A proline, its side chain locked into a ring, sits in a helix at the site we are looking at. It belongs to our target, an ArsR/SmtB family transcription factor from Weissella viridescens.

The target's sequence is: MDYKYTEMLFKALADTQRIKIIQLLVNNKLCGCDLLEHFDFSQPTLSHHMKILVSAGIVRDTKIGQSHYYTLEDEIVSNLHKIIGSIFDEHSKNTSSSLISKKNCP

We start from this 90-residue minibinder: DEDRRLMRSLEAFERFARYVLRDPRLRRRLGKHGQFLADIRAALVKLRKAKGGRVSLKEFFDYIADEFWMSEDAFYRDLRRARRAVARAQ

The two are predicted to dock like this:
Amino acid sequence: MDYKYTEMLFKALADTQRIKIIQLLVNNKLCGCDLLEHFDFSQPTLSHHMKILVSAGIVRDTKIGQSHYYTLEDEIVSNLHKIIGSIFDEHSKNTSSSLISKKNCP
Amino acid sequence: DEDRRLMRSLEAFERFARYVLRDPRLRRRLGKHGQFLADIRAALVKLRKAKGGRVSLKEFFDYIADEFWMSEDAFYRDLRRARRAVARAQ
Repeated sequence: MDYKYTEMLFKALADTQRIKIIQLLVNNKLCGCDLLEHFDFSQPTLSHHMKILVSAGIVRDTKIGQSHYYTLEDEIVSNLHKIIGSIFDEHSKNTSSSLISKKNCP
Repeated sequence: DEDRRLMRSLEAFERFARYVLRDPRLRRRLGKHGQFLADIRAALVKLRKAKGGRVSLKEFFDYIADEFWMSEDAFYRDLRRARRAVARAQ
């Protein structure tokens, strides 16, 4: 389990607007104007969200001229499924049990 | 383009944005159009401070392309929509 990568992904997902953006991009390629029709905010706010999603490797930004087109990254859905499964799977632990002291606390 | 002729300078944009943003009732009725004007004006103010006062249209469009991923065409389209929203609100 890569804890740092996992934290970055969940921080990027921890926003209602970004979850809705991701849902709109499922099996879609949309520009900023397409996305903005679904929200009550403007392009500066959209670009903030998209930069977070692109930085986290969730969204792919394709720039043609000054226009931006967005898709989900090809492997992100399967990677997120694997990460969620790993969080709750006992066999996914990276820490040796011999390094973790079990103490009787008062 | 008729909207481009009307907004030939950043001073004209800034005057329009300030007019809208000084009136809280108008700003609230405009919703996302008011947000657009506020964000772009704040960016222009920051850019003018960084450049020591004067900013060319090229410098402005380069800045908002980088800062907001906003094309020239998108800026004028959104400005046109904001102007129409102001007219309807009055």

Every structure and binding outcome here is computed, and none is measured.

That proline is the target's Pro44, and the binder meets it with Asp39 from helix 4 and Phe68 from helix 5. In the following loop, binder Trp69 lies against target Ser47, Met50, Lys51, Asp61, His68 and Tyr70. Each trial makes replacements in the binder and is compared with the running best.

The first trial pairs p.Asp39Tyr with p.Ala65Arg, and is predicted to bind far worse. Asp39 leans on target Pro44, while Ala65 in helix 5 has no steady partner. With both enlarged, the binder cannot be placed reliably, perhaps because of crowding.

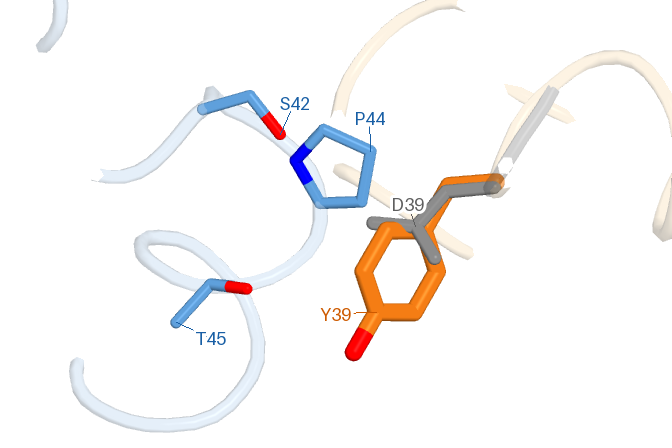
Here p.Asp39Tyr is laid onto the earlier pose, with the old side chain gray, the new one orange, and target Ser42, Pro44 and Thr45 blue. These views use one predicted model apiece and draw its polar contacts as dashes; some don't hold up in repeat predictions, and the text doesn't count them.

Next, p.Asp39Glu with p.Phe68Asn ranks far lower. Both original residues touch target Pro44, and the variant has no convincing binding mode. Aromatic rings stack well on proline, so losing one may matter, but the longer acid could also be responsible.

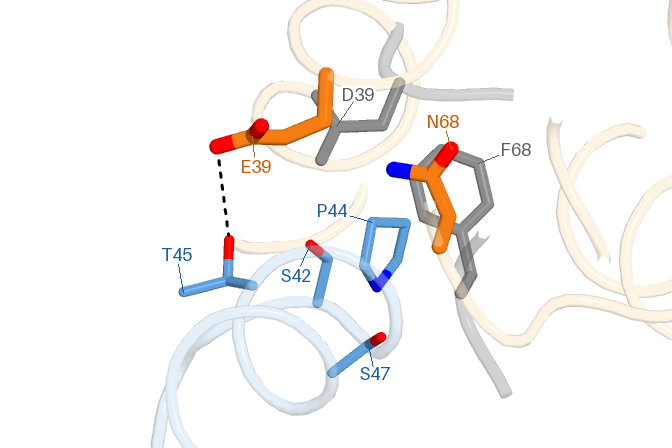
The replacements p.Phe68Asn and p.Asp39Glu appear with target Ser42, Pro44, Thr45 and Ser47.

Combining p.Lys32Tyr and p.Glu67Tyr is predicted to impair binding severely. Lys32 in helix 4 rests against target Phe41, and the backbone of Glu67 in helix 5 hydrogen-bonds to target Lys51. With two tyrosines the complex becomes uncertain, and we cannot separate their effects.

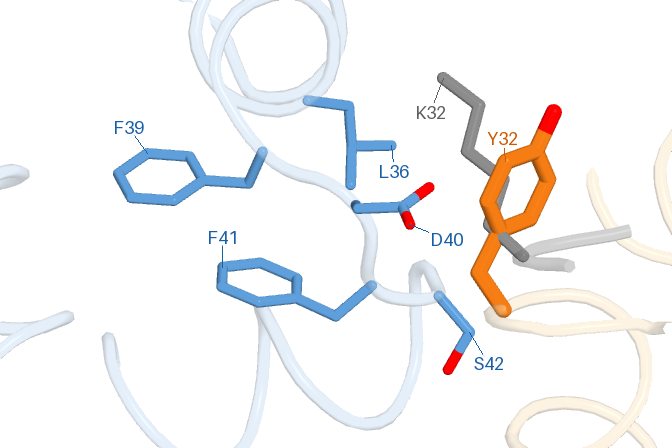
We see p.Lys32Tyr near target Phe39, Asp40 and Phe41.

In the loop, p.Ser71Pro is predicted to be neutral. Proline touches target Gln66 just as serine does, which suggests that the hydroxyl is dispensable. We keep the starting design.

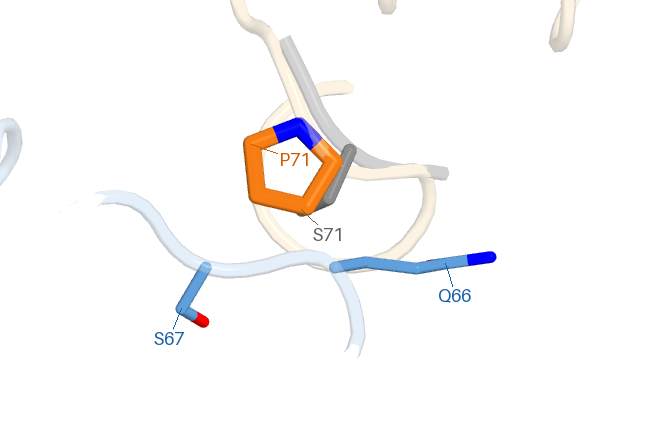
This is p.Ser71Pro beside target Gln66 and Ser67.

At the same position, p.Ser71Gln ranks far lower. The contact with target Gln66 dwindles to a graze, so the longer, flexible side chain seems to fit poorly.

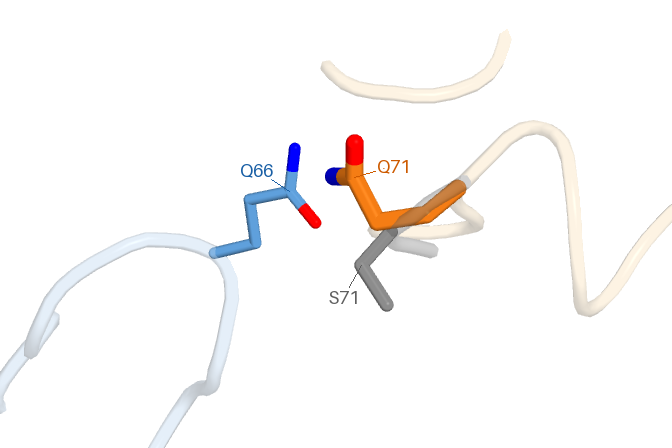
The replacement p.Ser71Gln is shown with target Gln66.

Then p.Ser71Tyr is expected to hurt badly. Where serine sits against target Gln66, tyrosine yields no dependable arrangement. This spot may have little room for a bulky ring.

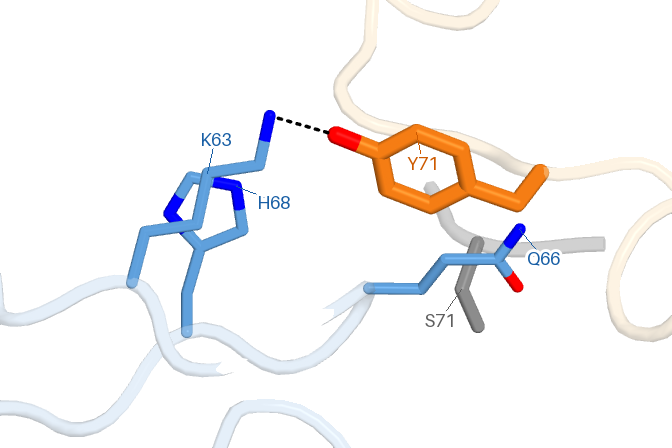
Target Lys63, Gln66 and His68 are drawn around p.Ser71Tyr.

In helix 4, p.Gln35Glu is predicted to improve binding. Glutamine only brushes target Asp40, Phe41 and Ser42, whereas glutamate settles against Phe41 and hydrogen-bonds to target Thr45. A carboxylate is a good acceptor for a hydroxyl, which may explain the gain. This becomes the running best.

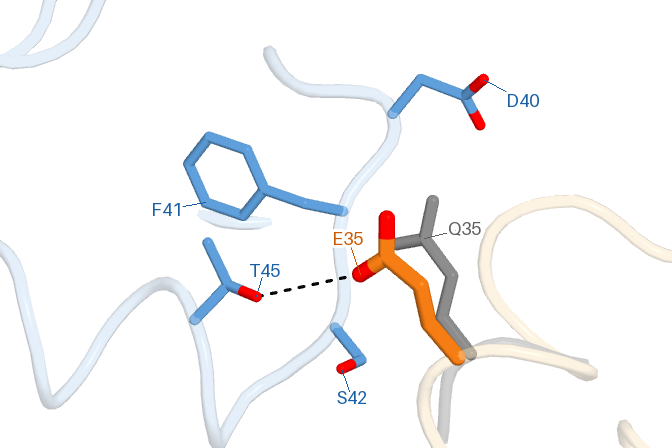
Here is p.Gln35Glu with target Asp40, Phe41, Ser42 and Thr45.

The pair p.Phe36Gln and p.Trp69Arg is predicted to be strongly deleterious. Phe36 in helix 4 just skims target Ser42, while Trp69 covers the patch around target Met50 and Tyr70. No trustworthy complex emerges. Arginine probably makes a poor substitute for that broad ring, though it is not tested alone.

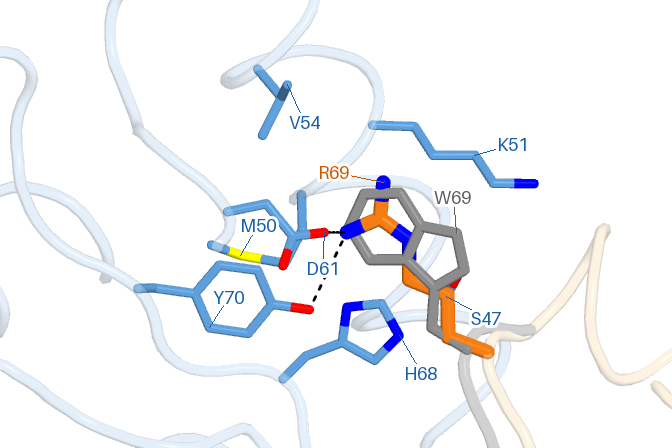
We see p.Trp69Arg among target Met50, Lys51, Asp61, His68 and Tyr70.

With p.Glu35Met and p.Ser71Leu, the design is predicted to bind far worse. Its placement becomes unclear. Methionine cannot reproduce glutamate's hydrogen bond to target Thr45, and leucine adds bulk where serine meets target Gln66, so either could be the cause.

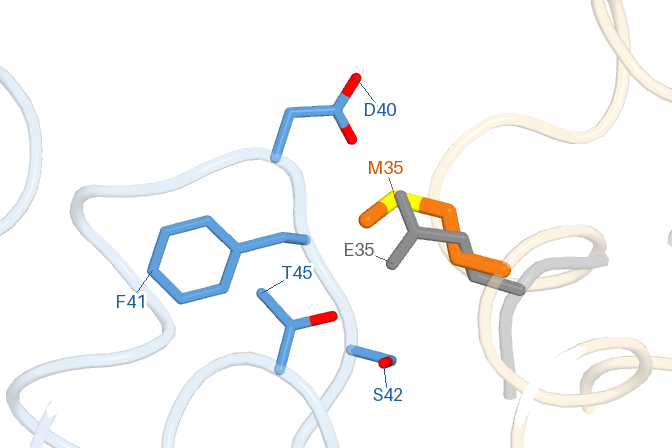
The replacement p.Glu35Met appears with target Phe41, Ser42 and Thr45.

Together, p.Phe36Leu and p.Ser71Pro are predicted to be beneficial. Leu36 nestles against target Ser42 and Pro44, where phenylalanine hardly reaches Ser42, and Pro71 keeps the contact with target Gln66. The proline's neutral result on the starting design points toward a better-fitting leucine, but the background has changed and leucine is not isolated. We carry both forward.

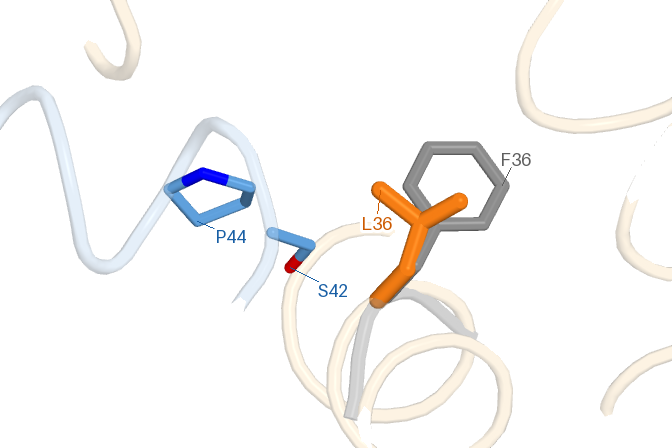
This is p.Phe36Leu beside target Ser42 and Pro44.

From there, p.Pro71Asp ranks lower. Aspartate scarcely meets target Gln66. The backbone hydrogen bond from binder Glu72 to Gln66 also goes, as does a salt bridge between binder Arg81 and target Glu37. Proline may hold the loop in a shape that positions the following helix.

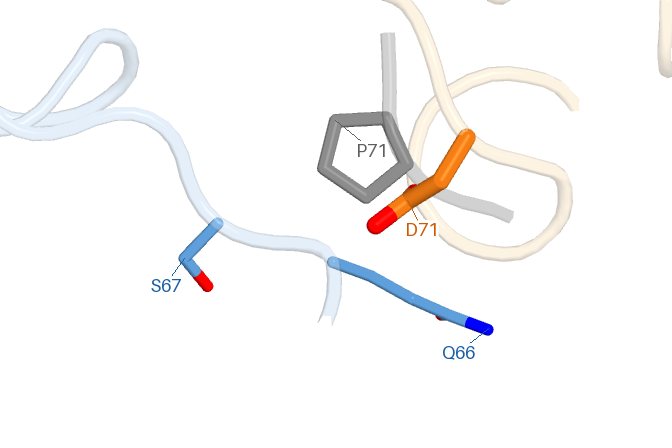
Target Gln66 and Ser67 are shown with p.Pro71Asp.

In helix 5, p.Phe61Ile with p.Phe68Arg is expected to hurt greatly. Phe61 has no lasting target contact, Phe68 lies on target Pro44, and the variant finds no clear pose. Trading that ring for a charged chain is the likelier cause, though the pairing leaves it open.

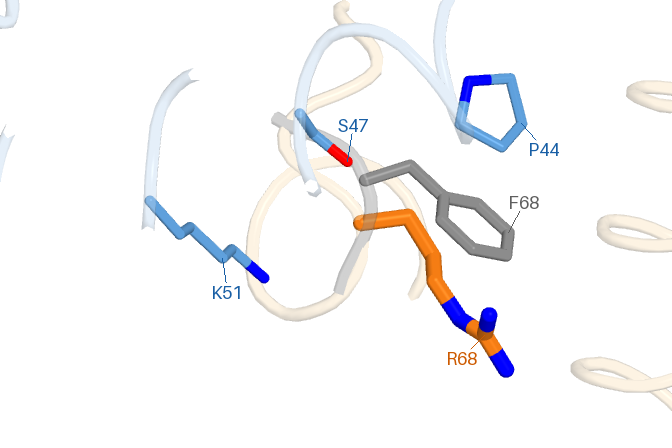
Here p.Phe68Arg is overlaid on the earlier pose, with target Pro44, Ser47 and Lys51.

The combination of p.Glu35Asp and p.Phe61Thr is predicted to bind better. In the running best, Glu35 by now only grazes target Ser42, and Asp35 has no steady contact. Neither residue at position 61 has one either. Binder Met70 even loses target Pro44, and binder Arg81 loses its salt bridge to target Glu37. The contacts do not explain this gain, but both replacements join the running best.

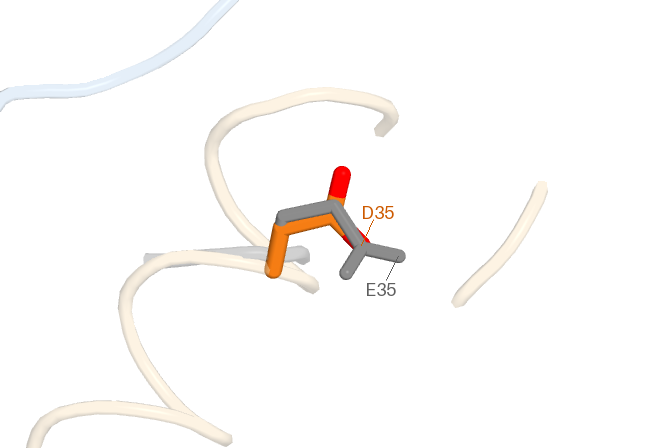
The replacement p.Glu35Asp is shown with no target residue close enough to draw.

Next, p.Phe68Trp with p.Pro71Ile ranks far lower. The original residues touch target Pro44 and Gln66 respectively, and with larger ones the binder has no reliable placement. Keeping position 68 aromatic is not enough here, although isoleucine in the loop could account for that.

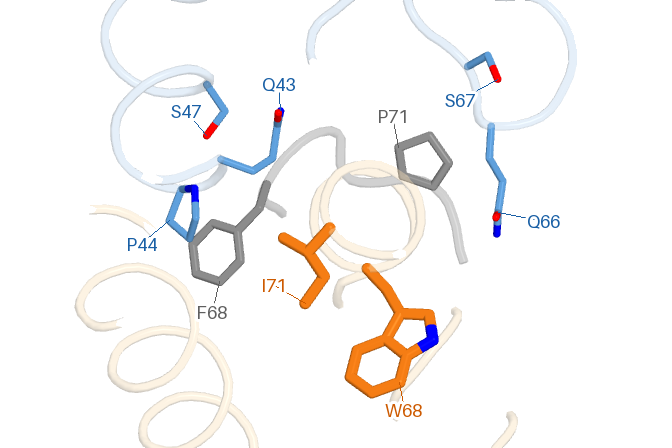
Both p.Phe68Trp and p.Pro71Ile are laid onto the earlier pose, near target Gln43, Pro44, Ser47 and Gln66.

Making p.Lys32Tyr and p.Trp69Leu is predicted to impair binding sharply. Lys32 now lies against target Asp40 and Phe41, Trp69 still covers its patch, and the variant gives no credible complex. Tyrosine removes a charge and leucine offers less surface, so both may contribute.

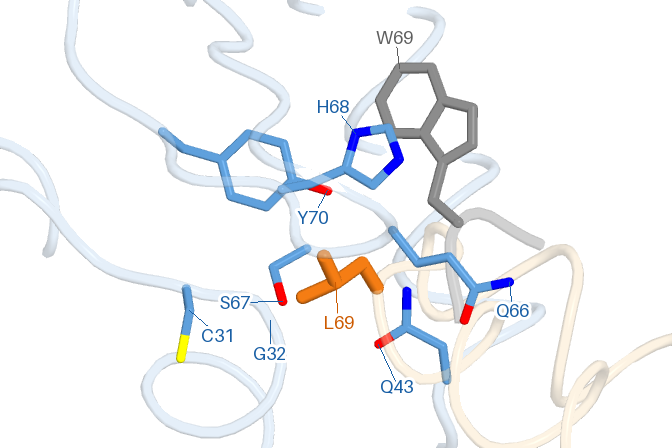
We see p.Trp69Leu superimposed on the earlier pose, with target Gln43, Gln66, His68 and Tyr70.

On its own, p.Lys32Glu is predicted to be highly deleterious. Lysine's contacts with target Asp40 and Phe41 give way to an uncertain pose. A reasonable inference is that Asp40 repels the new negative charge, and that the shorter chain offers Phe41 less hydrocarbon.

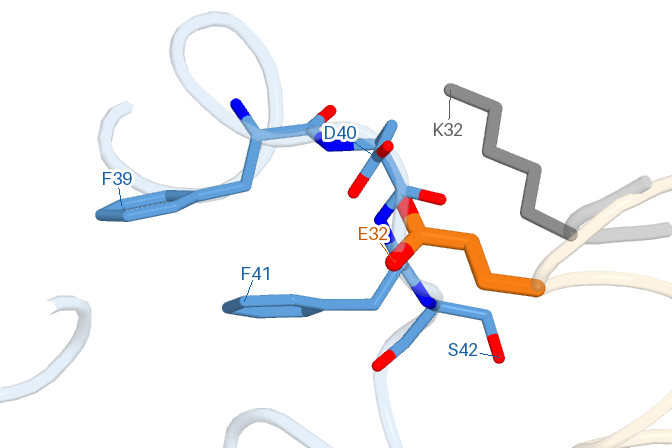
Here p.Lys32Glu is placed on the earlier pose, beside target Phe39, Asp40, Phe41 and Ser42.

The pair p.Asp62Gln and p.Met70Ser is predicted to bind much worse. Asp62 in helix 5 lightly brushes target Gln66, and Met70 in the loop rests on target Gln43. The variant cannot be positioned with confidence, possibly for want of methionine's packing, though neither replacement is isolated.

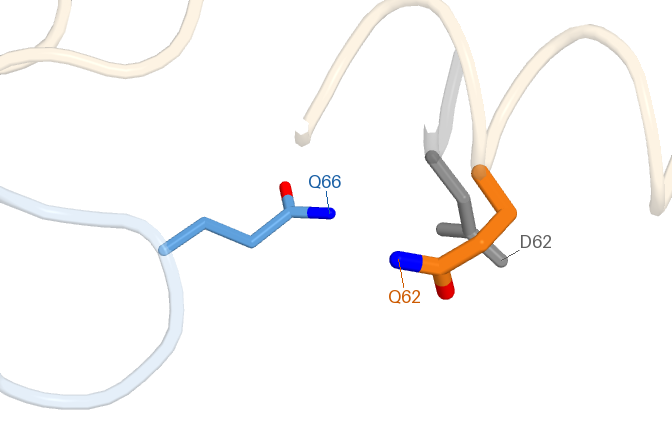
The replacement p.Asp62Gln is overlaid on the earlier pose, with target Gln66.

The overall best therefore carries p.Gln35Asp, p.Phe36Leu, p.Phe61Thr and p.Ser71Pro. It ranks far higher than the start, and its interface is predicted with confidence.

Its sequence is: DEDRRLMRSLEAFERFARYVLRDPRLRRRLGKHGDLLADIRAALVKLRKAKGGRVSLKEFTDYIADEFWMPEDAFYRDLRRARRAVARAQ

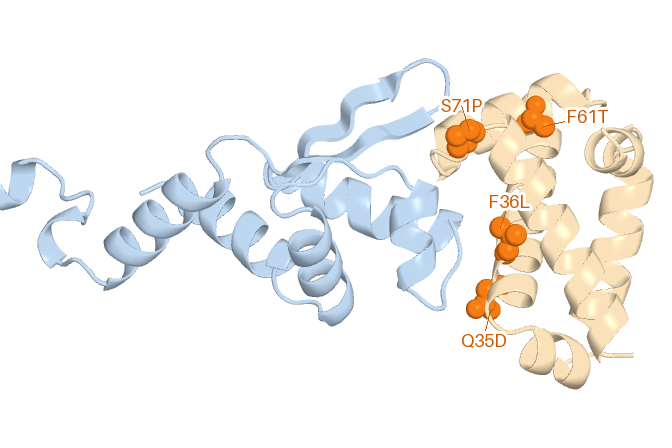
The whole final complex has the target pale blue, the binder pale orange, and the side chains that differ from the start as orange spheres.

So what does this target want from a binder? The predictions favor keeping the broad ring of Trp69 on the patch around target Met50, His68 and Tyr70, and surrounding target Pro44 with the binder's aliphatic Leu36, short acidic Asp39 and aromatic Phe68. They also favor Met70 against target Gln43. All these preferences come from modelled contacts and paired replacements, so each is tentative. Binder Glu67, Phe68, Trp69 and Glu72 add backbone hydrogen bonds, which argues for preserving the shape of that stretch.

Single replacements speak more clearly. At binder position 32, beside target Asp40 and Phe41, the predictions favor a long, positive lysine over an acid. At position 71, against target Gln66, they favor compact, uncharged proline or serine, and argue against glutamine, tyrosine and aspartate. At position 35 they favor an acid, even though the best design makes no steady contact there.